# Designing a minibinder for a bacterial carboxylate–amine ligase

The target is a bacterial carboxylate–amine ligase, or possibly one domain of it.

Target sequence: MEDVVWYRKPLLSDPVAILAFEGWSDAGNTASGCIENICGTYEVEPFAELNSEGFYNYQMRRPVVEVKAIGERNFHWPQTSFYSIEDYKLKREIIMVFGEEPSMKWKKYSQNISDVLIELGVKKAVTLGAFFGQVAHTLPVPIFGVSDDPTFNSRFNVLPTNYSGPTGITSVVGHDLRSNGVETSGLWAAVPHYLSSGAYPKGIGALLNKTSEILKVDIDDSGIQSEGQQFETKISKAMENSQDLAEYVSKLEEAEVSIEDSFSEDNLVEEIEDFLNSEGREF

Starting binder: SRQPILVNFLFRLFGAMDENDPGNQEEMARVYREASEQLSDEGIEEIKRILRAVYGEKFDRFMEFLRRQ

Backbone model:
Amino acid sequence: MEDVVWYRKPLLSDPVAILAFEGWSDAGNTASGCIENICGTYEVEPFAELNSEGFYNYQMRRPVVEVKAIGERNFHWPQTSFYSIEDYKLKREIIMVFGEEPSMKWKKYSQNISDVLIELGVKKAVTLGAFFGQVAHTLPVPIFGVSDDPTFNSRFNVLPTNYSGPTGITSVVGHDLRSNGVETSGLWAAVPHYLSSGAYPKGIGALLNKTSEILKVDIDDSGIQSEGQQFETKISKAMENSQDLAEYVSKLEEAEVSIEDSFSEDNLVEEIEDFLNSEGREF
Amino acid sequence: SRQPILVNFLFRLFGAMDENDPGNQEEMARVYREASEQLSDEGIEEIKRILRAVYGEKFDRFMEFLRRQ
Repeated sequence: MEDVVWYRKPLLSDPVAILAFEGWSDAGNTASGCIENICGTYEVEPFAELNSEGFYNYQMRRPVVEVKAIGERNFHWPQTSFYSIEDYKLKREIIMVFGEEPSMKWKKYSQNISDVLIELGVKKAVTLGAFFGQVAHTLPVPIFGVSDDPTFNSRFNVLPTNYSGPTGITSVVGHDLRSNGVETSGLWAAVPHYLSSGAYPKGIGALLNKTSEILKVDIDDSGIQSEGQQFETKISKAMENSQDLAEYVSKLEEAEVSIEDSFSEDNLVEEIEDFLNSEGREF
Repeated sequence: SRQPILVNFLFRLFGAMDENDPGNQEEMARVYREASEQLSDEGIEEIKRILRAVYGEKFDRFMEFLRRQ
């Protein structure tokens, strides 16, 4: 834990952990949106962070300067933080880990996270991820499960995946936790690719619901459920006013969802090229 | 075809229209101008029809803002 900066050490009796990372694993800000929902619903207290020096290439992950008033200049560095939540309605104490995907030293980065959680007595964790897929917002959100438990997918009614290929920090951290004896499950939500610039409340709600089931906690998702209903009403009205949109969504309802296809570099490049070529031919 | 391009612009505009931030008009204007450059006249009219149906007067005020730019 040489890179961990402790503000305080919380006294927790039987905590569980929820982990999410901005970047490659966070399509539509769906995984980070889960963290934001929790932070908007509960009082959370940061208790530690990772020293960011050496993990980030600041030309790729630029710090942000904030100027609130003349003479008030604050720099916000890319970072990873640890939060505790102690609310009797949740049934359990929760640690949240939230950060920006590092540029380098991923093994050491992951070891520091595992060391913090083990030090605090975490025995069970969920990592959250999301990817853009050929899915429609009108269908239930597909959730894929990653676990060393061969019965996990059937127990929690999540989809299996055989993904092999490039990966992100979320999977690396999840693997390190499992290697250190923390029972860690990965959840991946498929997000409609046409929602790339907006929030997807239905995806956030699906991840939070499954997390609550796995960790046996009572995360309040009533606000995100309400946002999901408002989103569906809005899109239904849009579809009533556009045959093109309605037809497009209908085609996606027939598509098969595959996490493997969505993370393949060849498939991603092909999707981008098809999109660009379609754009050029139509105009 | 034009459907993925139209749908992408539509949802980018939904995101901007839904935020209660003074900067939303600037972001909406940027996306709308980009859409106007890339879509046919028919595509743009379809987007306008959808946004008017969903947002009503808020969309009309945005179009007024665009005319003054």

Every structure and binding outcome here is a prediction from a modeled interface, not a measurement.

1. What does Phe11→Glu/Leu39→Met do to the starting binder? Phe11, in helix 1, packs against the target's Tyr194, Leu195 and Ile235, while Leu39, in a loop, rests on its Phe283. Predicted affinity is far lower, so the starting design stays. No reliable binding arrangement emerges. Putting a charge among hydrophobic side chains is the likely cost, though Met39 may contribute.

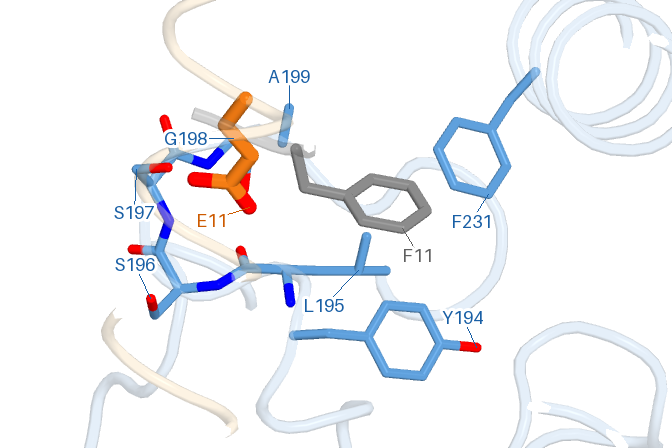
Phe11→Glu, laid onto the earlier pose near Tyr194, Leu195 and Phe231, with the old side chain gray, the new one orange and target residues blue. Throughout, dashed lines are the polar contacts of just the one model drawn; the text follows the consensus of the predictions, so the two can differ.

2. How does Pro4→Glu fare? This helix 1 proline only grazes the target's Tyr248. The calculation favors the change, and it is kept. Glu4 packs against Tyr248, and the binder's Gln3 gains a hydrogen bond to the target's Asp244. The longer side chain probably reaches the ring more easily.

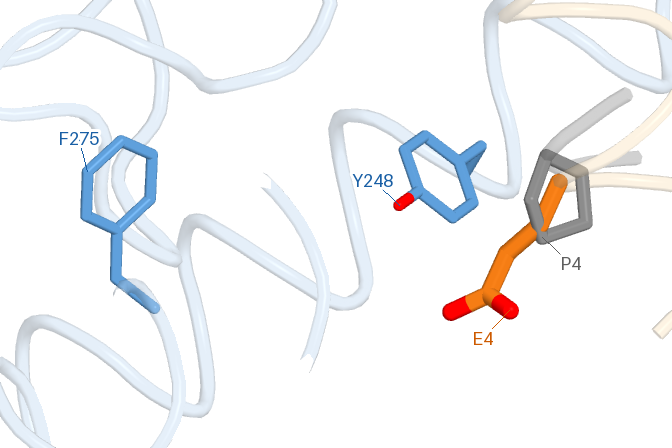
Pro4→Glu with the target's Tyr248 and Phe275.

3. What about Phe9→His/Ile50→Val? Phe9 has no lasting target contact, whereas Ile50, in helix 3, lies against the target's Ala238, Asn241 and Ser242. Predicted affinity decreases relative to the best design so far, and both changes are dropped. The binder sits differently, with Val50 on the target's Tyr248 and His9 still making no stable contact. Either change could have caused the move.

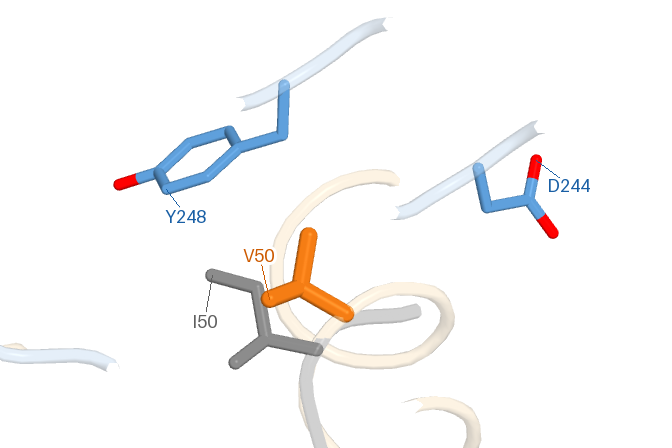
Ile50→Val near the target's Asp244 and Tyr248, with the old binder laid onto the new pose.

4. Where does Phe11→Asp/Val54→Ile lead? Phe11 occupies its hydrophobic patch, and Val54, in helix 3, touches the target's Lys234 and Ala238. The pair is strongly disfavored by the calculation and set aside. The model cannot place the binder with confidence. A short, charged aspartate seems a poor substitute for the ring, and the effect of Ile54 cannot be separated.

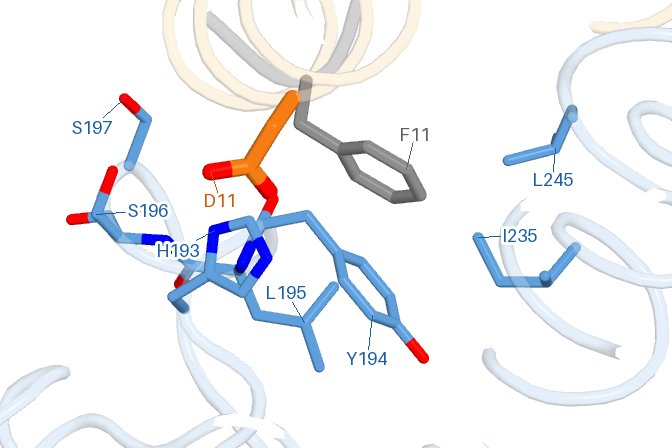
Phe11→Asp, laid onto the earlier pose beside the target's Tyr194, Leu195, Ile235 and Leu245.

5. What follows from Gln3→Val/Arg12→Met? In helix 1, Gln3 hydrogen-bonds to the target's Asp244, Glu247 and Lys251, and Arg12 brushes its Ser197. Predicted affinity is much lower, and neither change is kept. No dependable pose is found. Valine's side chain cannot make glutamine's hydrogen bonds, a plausible reason, but losing Arg12 may also matter.

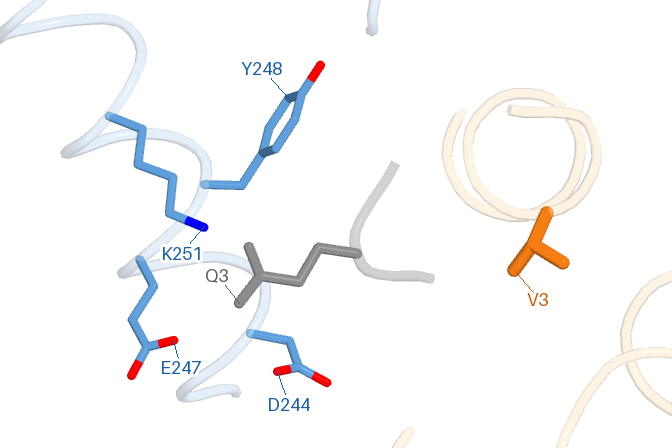
Gln3→Val, laid onto the earlier pose near the target's Asp244, Glu247, Tyr248 and Lys251.

6. How does the binder respond to Gln3→Met/Phe11→Lys? Gln3 bonds to three charged target residues, and Phe11 lies against three hydrophobic ones. Predicted affinity decreases sharply, leaving the round 2 design in place. The binder's placement is again uncertain. Each change plausibly mismatches its surroundings, with nonpolar methionine among charges and charged lysine on a greasy surface.

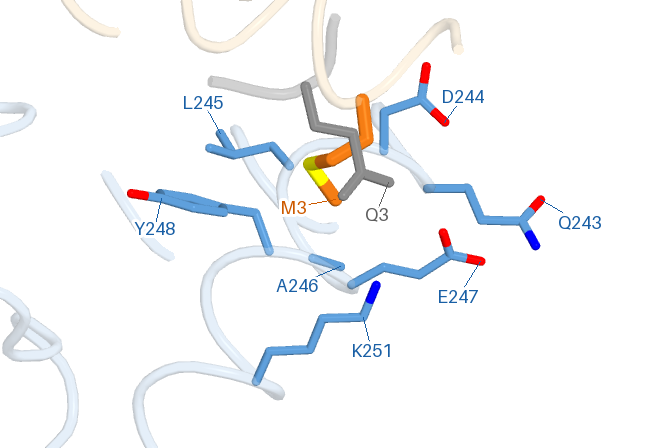
Gln3→Met with the target's Asp244, Glu247, Tyr248 and Lys251.

7. What happens with Gly15→Ala/Ala16→Leu? Both sit in helix 1, where Gly15 skims the target's Ser197 and Ala16 makes no regular contact. Predicted affinity is higher, and this becomes the best design so far. Ala15 packs on Ser197, while Leu16 stays out of the interface. The added methyl group may fill a small gap and steady the helix, though the credit belongs to the pair.

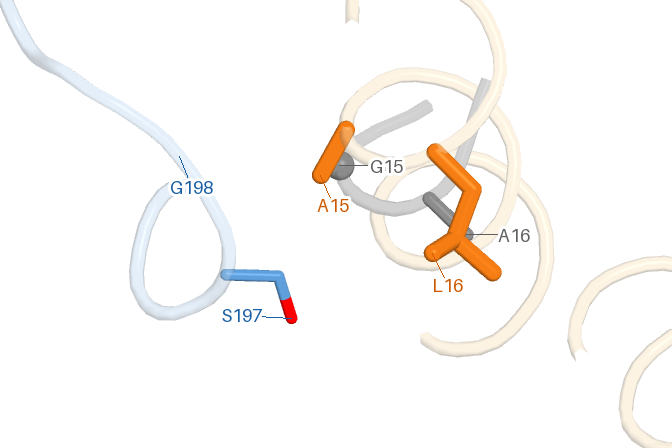
Gly15→Ala/Ala16→Leu with the target's Ser197 and Gly198.

8. Does Asn8→Ser make a difference? In the best design so far, this helix 1 asparagine has no persistent target contact. Predicted affinity is essentially unchanged, so Asn8 stays. Serine makes no lasting contact either, which probably explains why one small polar residue serves as well as the other.

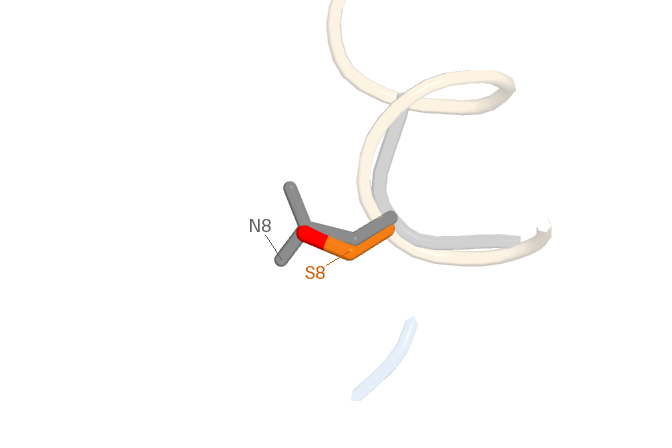
Asn8→Ser, with no target residue close enough to be drawn.

9. What comes of Leu6→Tyr/Glu46→Asp? Leu6, in helix 1, lightly touches the target's Asp244. Glu46, in helix 3, hydrogen-bonds to the target's Ser242 and the backbone of Asp244, despite the nearby like charge. The calculation disfavors the pair, and it is dropped. Tyr6 bonds to Ser242 and packs on Asp244, but Asp46 keeps only the unfavorable closeness of charges. The binder's Gln3 stops packing on Asp244, while its Ala53 backbone gains a bond to the target's Lys237. Aspartate may be too short for glutamate's bonds, or tyrosine may crowd the site.

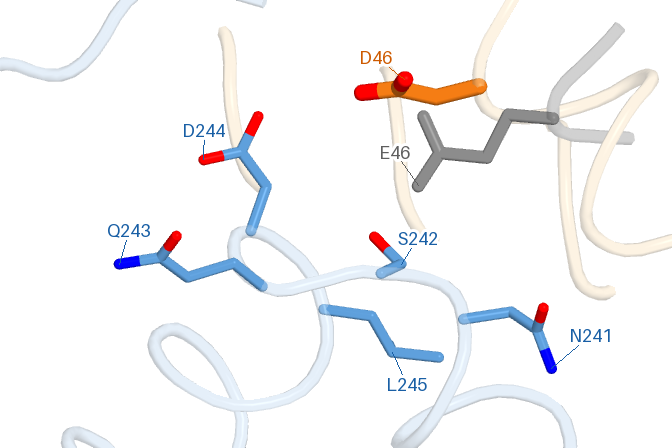
Glu46→Asp with the target's Ser242, Gln243 and Asp244.

10. How does Phe11→Met/Glu46→Arg compare? Phe11 covers the hydrophobic patch, and Glu46 bonds to the target's Ser242 and Asp244 backbone. Predicted affinity is far lower, and the round 7 design remains. No trustworthy pose results, although methionine is hydrophobic and arginine could in principle pair with Asp244. Losing the flat ring, the glutamate's bonds or both may be responsible.

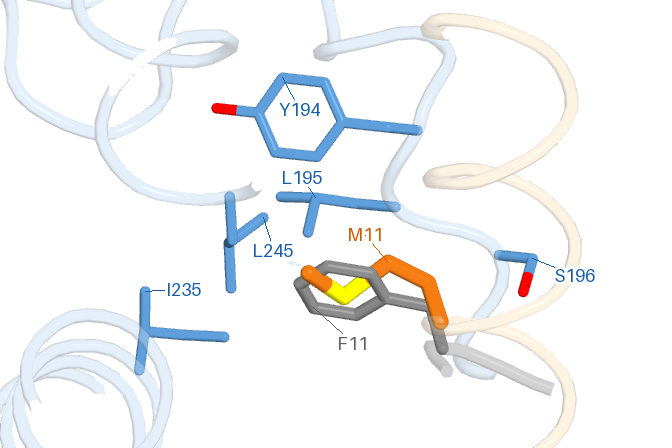
Phe11→Met with the target's Tyr194, Leu195, Ile235 and Leu245.

11. And Leu6→Tyr/Ala53→Thr? Leu6 just reaches the target's Asp244, and Ala53, in helix 3, packs on its Asn241. Predicted affinity decreases, so neither is carried forward. Tyr6 again bonds to Ser242 and packs on Asp244, now also on the target's Leu245, but Thr53 only grazes Asn241. The binder's Glu46 and Val54 lose their packing on Asp244 and Ala238, respectively. The added bulk may push helix 3 away, though neither change is tested alone.

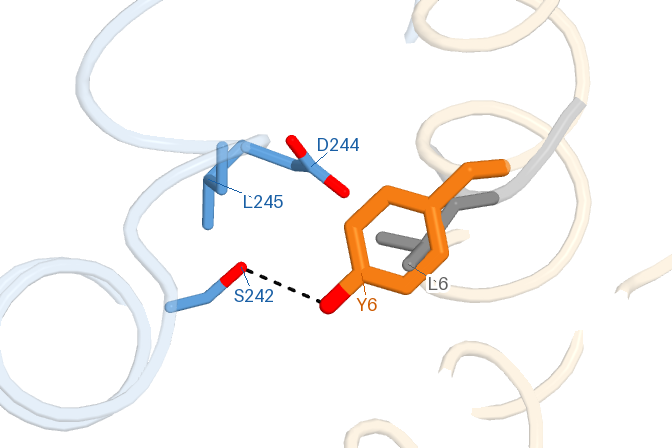
Leu6→Tyr with the target's Ser242, Asp244 and Leu245.

12. What is the effect of Phe11→Arg/Glu46→Gln? Phe11 rests on the target's Tyr194, Leu195 and Ile235, and Glu46 bonds to its Ser242 and Asp244 backbone. The calculation strongly disfavors this variant, which is discarded. No binding arrangement is convincing. Glutamine keeps glutamate's length and removes a like charge, so arginine on the hydrophobic patch is the likelier cause.

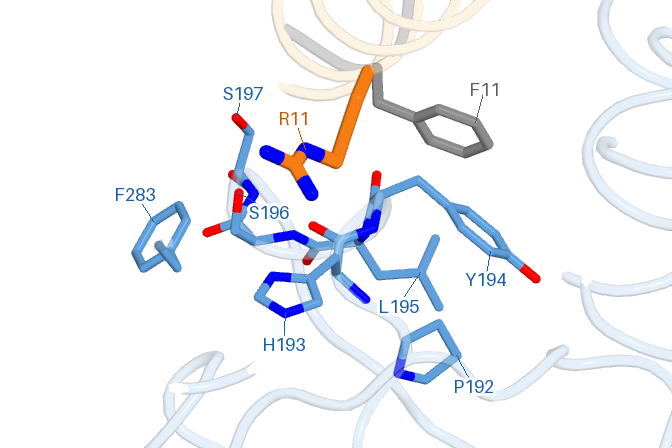
Phe11→Arg, laid onto the earlier pose near the target's His193, Tyr194, Leu195 and Phe283.

13. What does Asn20→Asp/Ile50→Ala bring? Asn20 sits in a loop without steady target contact, and Ile50 presses on the target's Ala238, Asn241 and Ser242. Predicted affinity increases greatly, and both changes are kept. Ala50 packs only on Ala238, and Asp20 remains clear of the target. The binder's Leu6 and Leu10 gain packing on the target's Asp244 and Leu245, respectively, while its Arg49 loses a bond to the Asn241 backbone. Alanine may let the helices settle closer, although valine brought no such gain in round 3 and Asp20 may contribute.

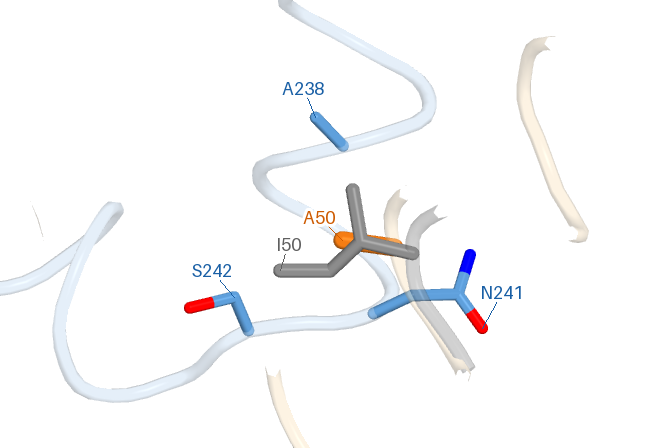
Ile50→Ala with the target's Ala238, Asn241 and Ser242.

14. How does Asn8→Ala/Arg12→Ser turn out? These helix 1 residues lightly touch the target's Tyr194 and Ser197, respectively. Predicted affinity is much lower than for the round 13 design, which stays. The binder has no reliable placement, and such faint contacts do not explain why. Suspicion falls on losing Arg12, since position 8 tolerated serine earlier and round 5 also replaced the arginine.

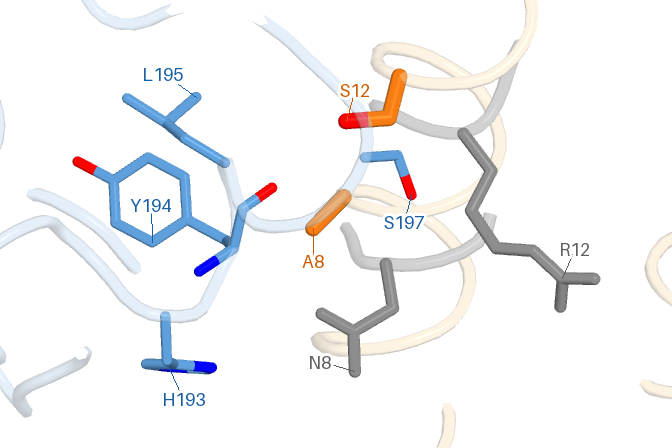
Asn8→Ala/Arg12→Ser, laid onto the earlier pose near the target's Tyr194, Leu195 and Ser197.

15. What results from Glu27→Lys/Gly43→Asp? Neither Glu27, in helix 2, nor Gly43, in helix 3, regularly touches the target. The pair is favored by the calculation and carried forward. Lys27 makes no steady contact, and Asp43 lies near the like charge of the target's Asp244. The binder's Arg2 gains a salt bridge to Asp244, while its Leu10 loses contact with Leu245. That bridge may account for the gain, which the changed residues' own contacts do not explain.

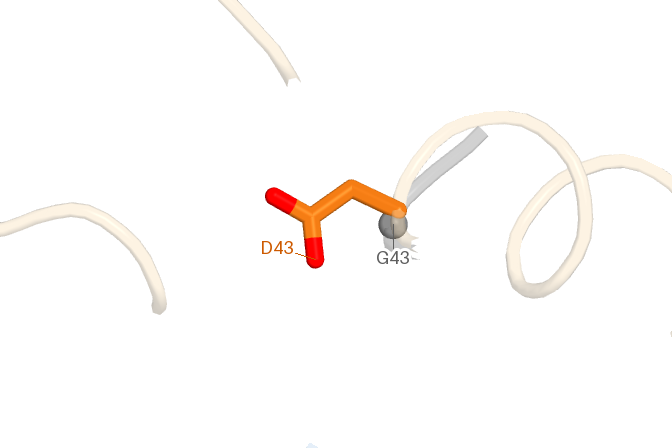
Gly43→Asp, with no target residue close enough to be drawn.

16. What does Phe11→Tyr/Ala50→Leu do? Phe11 now packs on the target's Tyr194, Leu195, Ile235 and Leu245, and Ala50 on its Ala238 and Asn241. Predicted affinity decreases steeply, and both changes are dropped. The binder shifts, and Tyr11 trades Tyr194 and Leu245 for the target's Phe231 and a bond to the Ala199 backbone. Leu50 keeps alanine's partners. Despite new contacts at binder positions 6 to 8, Gln3 loses its bonds to the target's Glu247 and Lys251, and Leu6 leaves Asp244. The extra hydroxyl, the bulkier leucine or both probably force a poorer fit.

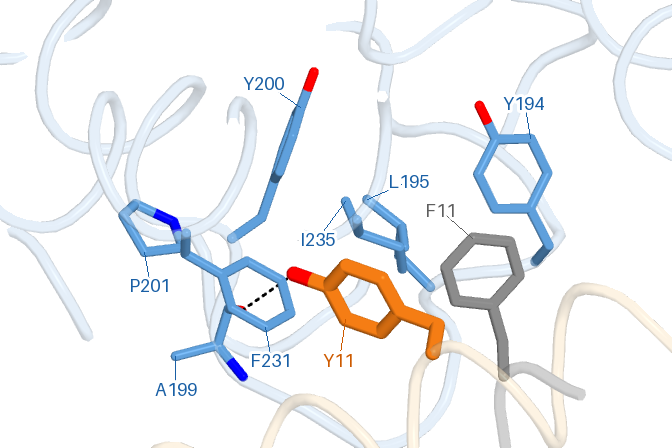
Phe11→Tyr with the target's Leu195, Ala199, Phe231 and Ile235.

The best design overall comes from round 15 and carries Pro4→Glu/Gly15→Ala/Ala16→Leu/Asn20→Asp/Glu27→Lys/Gly43→Asp/Ile50→Ala. Its modeled interface is confident, and its predicted affinity is far higher than at the start.

Final binder: SRQEILVNFLFRLFALMDEDDPGNQEKMARVYREASEQLSDEDIEEIKRALRAVYGEKFDRFMEFLRRQ

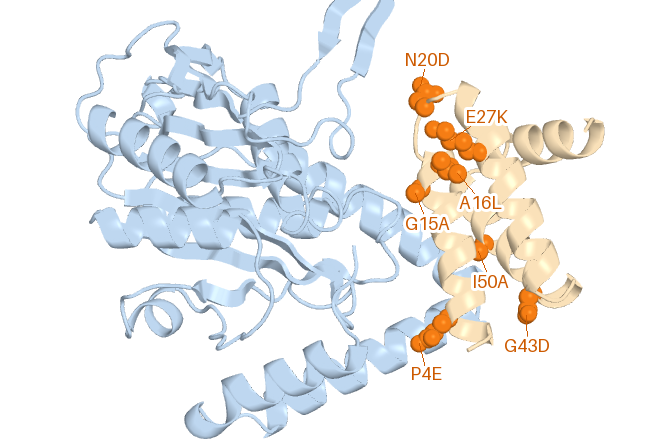
The final complex, with the target pale blue, the binder pale orange and side chains that differ from the start as orange spheres.

So what does this target want from a binder? In helix 1, the predictions favor phenylalanine at position 11, with Val7 alongside, covering the target's hydrophobic Tyr194, Leu195, Ile235 and Leu245. They favor polar partners for the target's charges: Gln3 for Asp244, Glu247 and Lys251, Arg2 for Asp244, and Asp18 for Lys234. The binder's Glu4 and Ala15 add packing on Tyr248 and Ser197.

In helix 3, they favor Glu46, long enough to bond to the target's Ser242 and nearby backbone, and compact side chains at binder positions 50, 53 and 54 against the target helix around Ala238.

They disfavor replacing the binder's Phe11, especially with a charged residue, making position 3 nonpolar, removing Arg12, shortening Glu46, or adding bulk at positions 6, 50 and 53. Each of these was tried only alongside another change, so the individual preferences remain inferences.